# A nanobody against amicyanin

The target is amicyanin from Alphaproteobacteria: MLSSAITAPVTAADSSQITIQSFAFSPQDITVPIGTTVTWTNRDQEIHQVVSATKTFRSAALDTGDAFSYAFTAAGTFQYTCTLHPHMTGTVHVVAKP

The starting nanobody, numbered sequentially along its chain, is: QVQLVESGGGSVQAGGSLRLSCAASGKIDSDYVMGWFRQAPGKEREGVAALVIKIGWTYYADSVKGRFTVSLDNAKNTVYLQMNSLKPEDTALYYCAAKSGYRGRPRDPKNYAYWGQGTQVTVSA

Predicted structure:
Amino acid sequence: MLSSAITAPVTAADSSQITIQSFAFSPQDITVPIGTTVTWTNRDQEIHQVVSATKTFRSAALDTGDAFSYAFTAAGTFQYTCTLHPHMTGTVHVVAKP
Amino acid sequence: QVQLVESGGGSVQAGGSLRLSCAASGKIDSDYVMGWFRQAPGKEREGVAALVIKIGWTYYADSVKGRFTVSLDNAKNTVYLQMNSLKPEDTALYYCAAKSGYRGRPRDPKNYAYWGQGTQVTVSA
């Protein structure tokens, strides 16, 4: 009797979404495979910005409804914040594809 | 407490230029948002331009994009609005305003705490 290994390869579009709302990034922490494009969308009426701690990525100011996308091509842990609201923090963990 | 005084308004023919100045008598620090607003007769006050000082971000109303430029001279504690290619529909009383902090939209006059008295801009055909 053969056991089937049920591992689905990642075949969907490599994208993930983060919402900026109520002065928070949601989800605050995400884990994505290499090659994922992450999109931040501002749903607050305030201006926000997404800036990585190492300056690997930095958005323009995001007005209500504006979005910023970044494609992660290297593994690592990428902490980021809003320059205008420094206590707003988030993390993208980028891991090798299975 | 910030007191704001506009200057540089006047009359100009269509296609002309004016530079408005907004001198602040109190401290403007990097946490201020500066805005330019205008009100024409029979219309509501509308946002024209804004500057989020901390990140150098600017807003312009669609009707003035490419023609107007907002800037800050930190040494003079003065915000400018350079208005080029003026049109008769730019005729209005222009106001400088300031808000502390980043709550609310920069284009919405209701979010601003400090206001100048206004300077008249008149553009003749």

All structures and binding outcomes here come from computation, not measurement.

## The binder loops facing F23 and L84

What happens with R103E, which reverses the charge of a binder CDR3 residue resting against the target's F23? Predicted affinity rises, and this mutant becomes the running best. The glutamate only grazes F23 and the target's E46, so the gain may owe more to removing an ill-suited arginine than to any new contact.

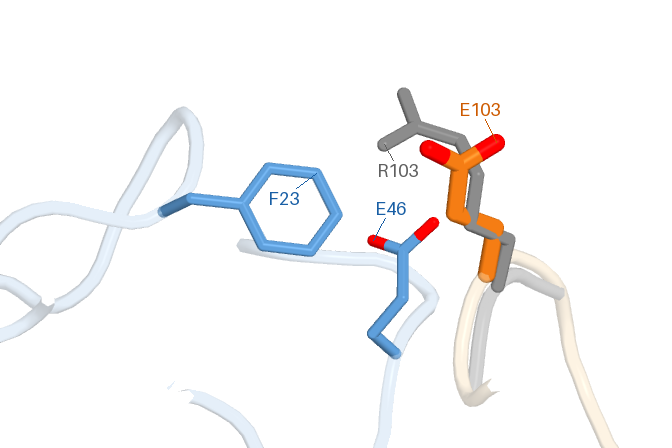
Close-up of R103E, with the old side chain in gray, the new one in orange, and target residues F23 and E46 in blue. Throughout, dashed lines are the polar contacts of just the one model drawn; the discussion ignores those that don't recur across predictions.

The binder's V52, in CDR2, lies against the target's L84, so how does V52M fare? Predicted affinity falls sharply, and the edit is dropped. The mutant has no reliable modelled pose. Methionine is hydrophobic like valine, but its longer chain may not fit where the compact one did.

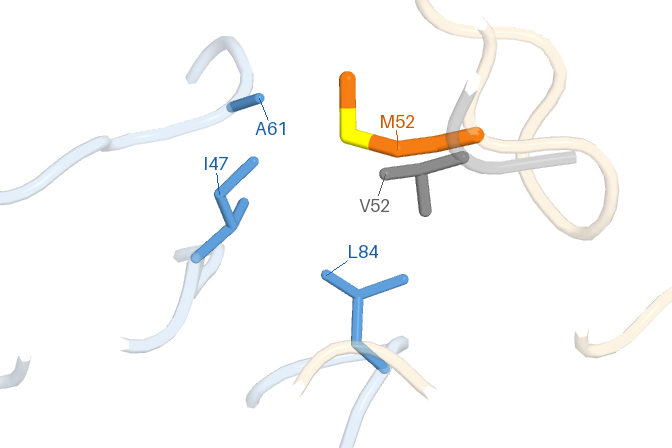
V52M shown with target residues I47, A61 and L84.

What does Y102A do to a binder CDR3 position whose ring meets the target's L84 and H85? It is expected to hurt badly, so tyrosine stays. No dependable pose emerges, but a methyl group probably cannot cover the surface that the ring did.

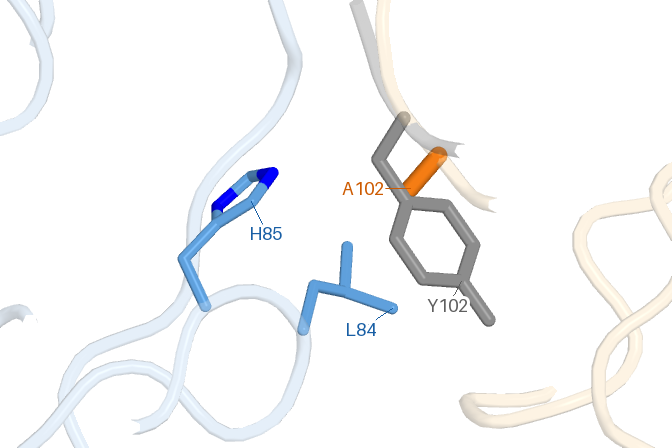
Y102A beside the target's L84 and H85.

In the running best, the binder's I55 in CDR2 touches the target's T83 and L84; what follows from swapping it for its isomer, with I55L? The mutant is predicted to bind more weakly and is set aside. Its placement on the target is uncertain. Leucine branches one carbon farther from the backbone, which suggests that shape matters here as well as hydrophobicity.

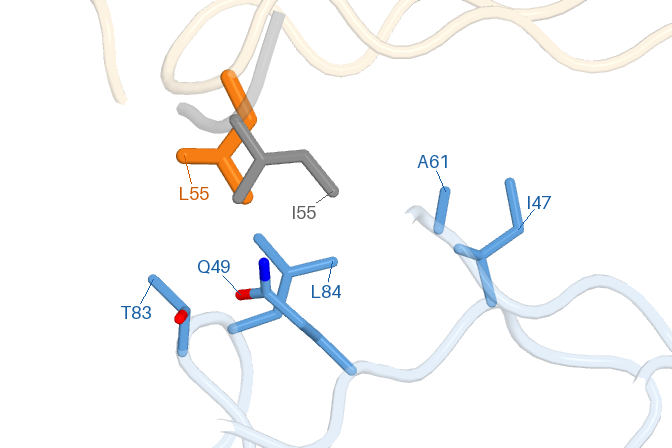
I55L among target residues I47, Q49, A61, T83 and L84.

And I55M, which offers T83 and L84 an unbranched, flexible chain in place of isoleucine? It scores far below the running best, again without a trustworthy pose, and I55 remains. Both replacements lack isoleucine's branch at the beta carbon, which may hold this side chain in a useful orientation.

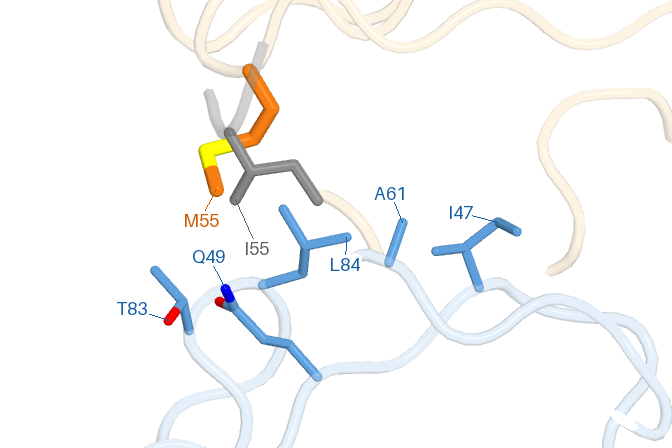
I55M with the target's I47, Q49, A61, T83 and L84 drawn.

## CDR3 along Q45, E46 and H85

What comes of R105H, where the binder's arginine leans on the target's Q45? The edit is predicted to boost binding and joins R103E in the running best. Histidine keeps the Q45 contact and adds a hydrogen bond to the target's D63. Its short, rigid side chain seems to hold a donor at a suitable distance from that carboxylate.

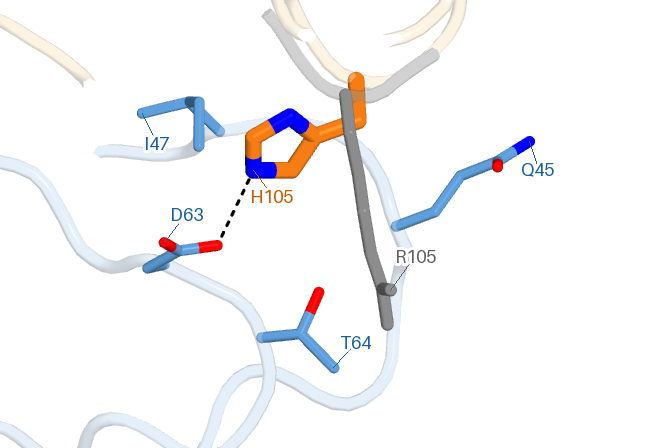
R105H near target residues Q45, I47, D63 and T64.

The binder's Y102 now has a backbone hydrogen bond to the target's H85, besides touching L84 and H85, so what does Y102A do in this setting? Predicted affinity falls steeply, and tyrosine is retained. Alanine still reaches L84, but both interactions with H85 disappear, and the binder's V52 loses L84. Alanine has the same backbone atoms, so the ring probably helps position the main chain and the neighbouring loop.

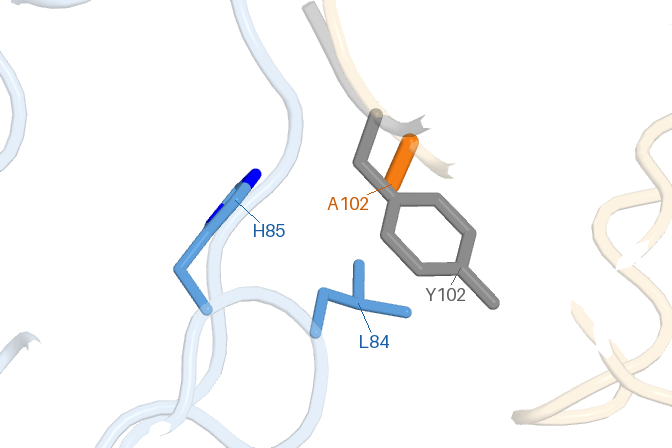
Y102A and the target residues L84 and H85.

How does G104K play out, given that the binder's glycine makes a backbone hydrogen bond to the target's E46? It is expected to hurt and is not kept. Lysine merely brushes E46, the hydrogen bond is gone, and the binder's V52 comes away from L84. Opposite charges can attract, but a side chain here may disturb the close backbone approach that glycine allows.

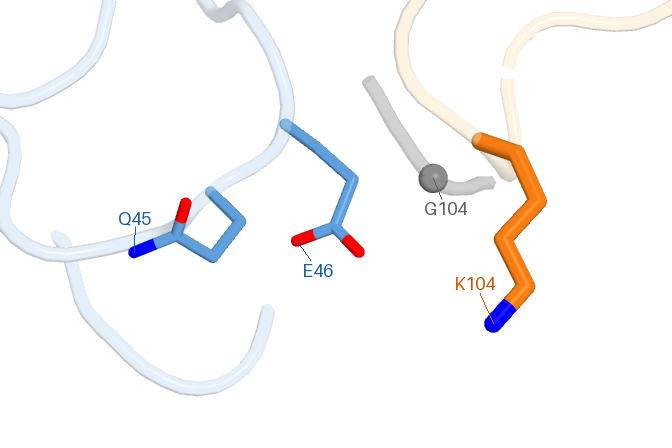
G104K next to the target's Q45 and E46.

What about G104R, which replaces that same E46-bonded glycine with arginine? This mutant scores below the running best, leaving G104 in place. It too trades the backbone bond for a faint touch on E46. Since V52 keeps its contact this time, the lost hydrogen bond is the likelier common cause.

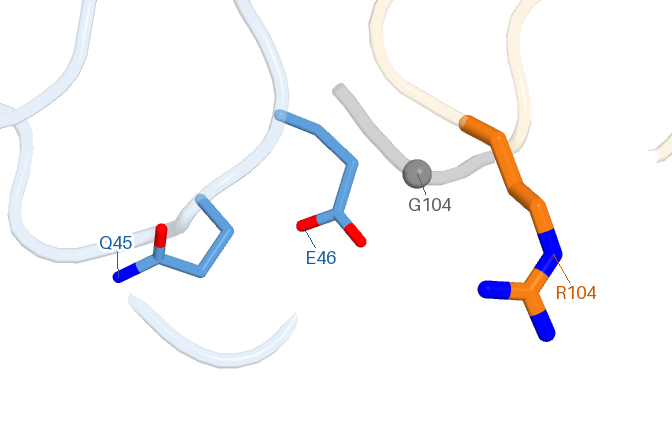
G104R with Q45 and E46 of the target.

## CDR2 and CDR3 around I47, D63 and F23

The binder's W57, in CDR2, covers the target's I47, A61 and D63; what is the effect of W57Y? The mutant is predicted to bind more tightly and takes over as the running best, carrying R103E and R105H with it. Tyrosine preserves those contacts and adds a hydrogen bond to D63. A ring with a hydroxyl appears to suit a patch that is partly hydrophobic and partly acidic.

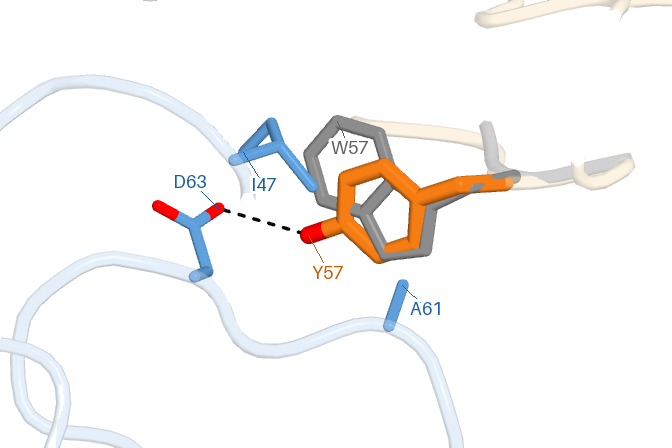
W57Y against target residues I47, A61 and D63.

What if E103L puts a hydrophobic side chain where the binder's glutamate skims the target's F23 and E46? Predicted affinity is about unchanged, and E103 stays. Leucine does settle against F23, to no evident benefit. This supports the idea that the earlier gain came from losing arginine, with no particular need for a negative charge.

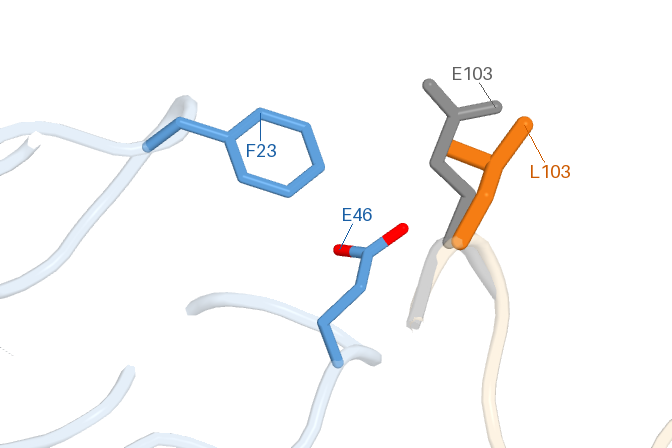
E103L alongside the target's F23 and E46.

The binder's H105 touches the target's Q45 and D63 and hydrogen-bonds to the latter, so where does H105Y lead? It is predicted to diminish binding greatly and is discarded. Tyrosine keeps only Q45. Elsewhere, the binder's E103 closes on the target's F23 and the binder's R107 forms a salt bridge with D63, but these do not compensate. The larger ring probably cannot reproduce histidine's hydrogen-bond geometry.

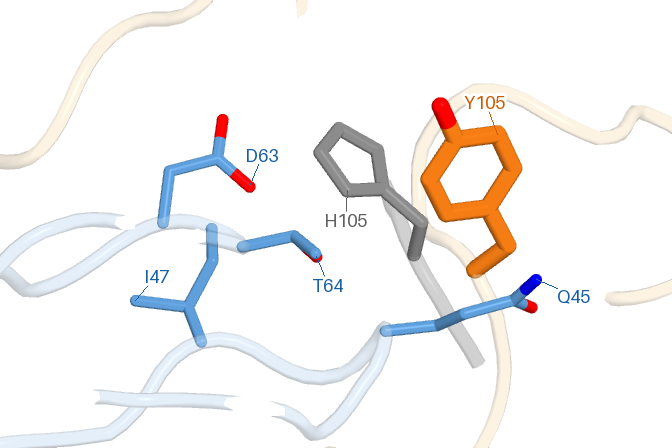
H105Y with target residues Q45, I47, D63 and T64.

How does H105K compare, with a positive lysine replacing the histidine that touches Q45 and bonds to D63? It scores well below the running best, which keeps H105. Lysine contacts Q45 but not D63, and the binder's Y57 also loses its packing against D63. As with the original arginine, a long cationic chain seems a poor substitute for a well-placed ring.

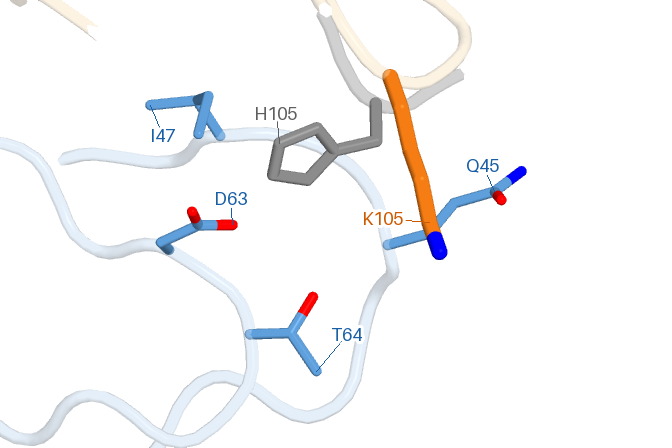
H105K amid the target's Q45, I47, D63 and T64.

What does Y57N bring, when the binder's tyrosine lies across the target's I47, A61 and D63 and hydrogen-bonds to D63? Predicted affinity falls a long way, so Y57 is kept. The modelled complex is too uncertain to read. Asparagine can donate hydrogen bonds, but it probably lacks the reach and the broad face that tyrosine and tryptophan share.

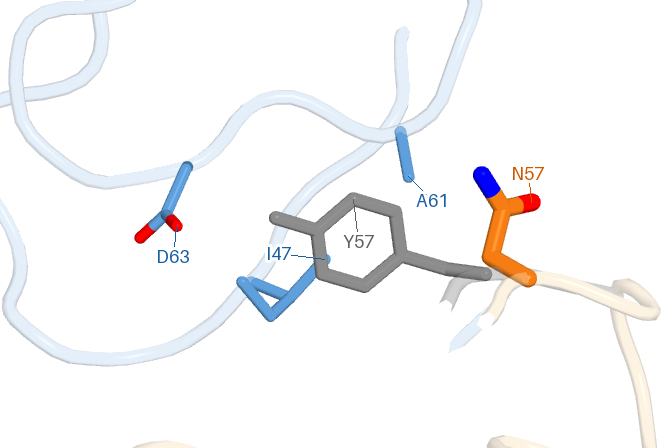
Y57N shown with I47, A61 and D63 of the target.

With the binder's I55 now touching the target's A61, T83 and L84, what is the result of I55V? The mutant scores about level with the running best, and isoleucine carries on. Valine holds those contacts and also meets the target's Q49. Unlike leucine and methionine, it shares isoleucine's beta branch, strengthening the inference that this shape is what the position needs.

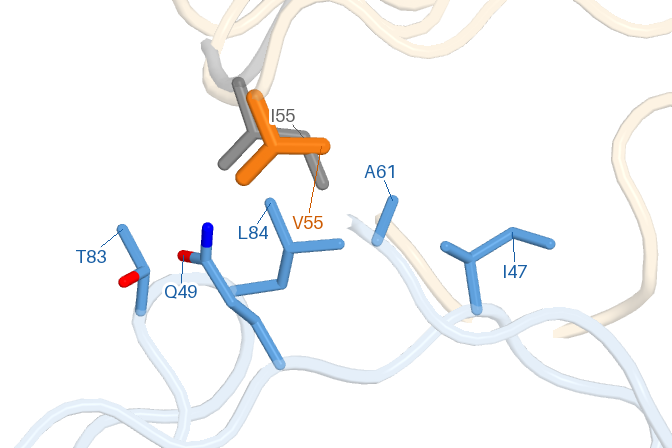
I55V surrounded by target residues I47, Q49, A61, T83 and L84.

And H105E, which puts an acid in place of the binder histidine that rests on the target's Q45 and bonds to D63? It is expected to hurt severely and is not adopted. No pose can be assigned with confidence. A charged glutamate cannot donate the hydrogen bond and would probably repel D63.

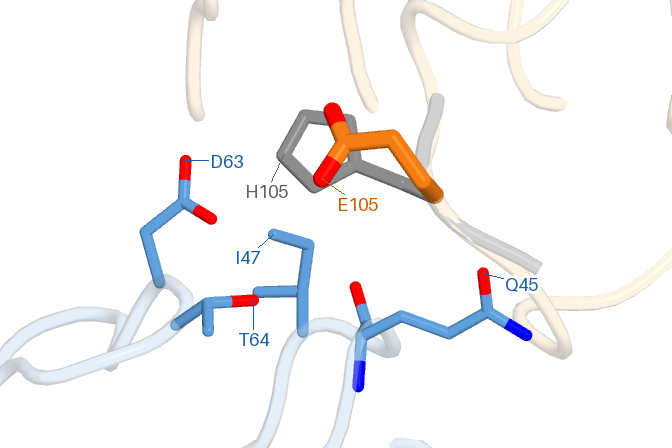
H105E laid onto the earlier design's pose, with target residues Q45, I47, D63 and T64.

## The interface as a whole

The best design overall combines W57Y, R103E and R105H. It scores far above the starting nanobody, and its interface is predicted with confidence.

Its sequence is: QVQLVESGGGSVQAGGSLRLSCAASGKIDSDYVMGWFRQAPGKEREGVAALVIKIGYTYYADSVKGRFTVSLDNAKNTVYLQMNSLKPEDTALYYCAAKSGYEGHPRDPKNYAYWGQGTQVTVSA

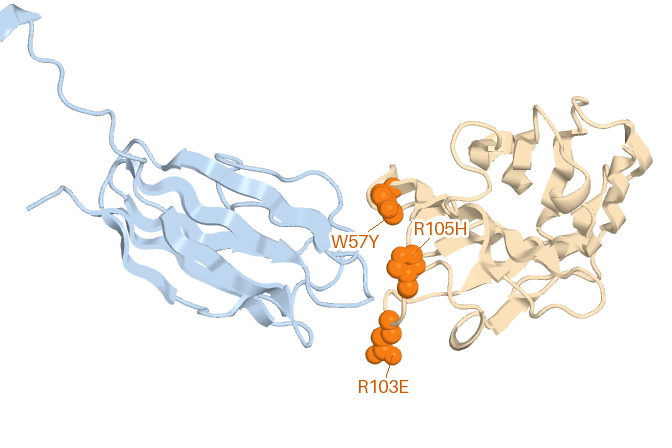
The whole final complex, with the target in pale blue, the binder in pale orange, and side chains that differ from the start as orange spheres.

What, then, does amicyanin want from a binder? Around the target's T83, L84 and H85, the predictions favor closely fitted side chains: compact valine at binder position 52, beta-branched isoleucine or valine at 55, and tyrosine at 102. The binder's K54 also touches T83 and L84, and its P106 touches I47, but neither was varied.

Around the target's D63, the predictions favor rings that can donate a hydrogen bond: tyrosine at binder position 57, which also covers I47 and A61, and histidine at 105, which also meets Q45. They favor glycine at 104 for its backbone bond to the target's E46, while 103 accepts glutamate or leucine about equally.

The predictions weigh against methionine at 52 or 55, leucine at 55, small side chains at 57 or 102, and tyrosine or glutamate at 105. They also disfavor arginine at 103 and either lysine or arginine at 104 and 105. Although E46 and D63 are acidic, this site appears to reward fit and well-aimed hydrogen bonds more than positive charge.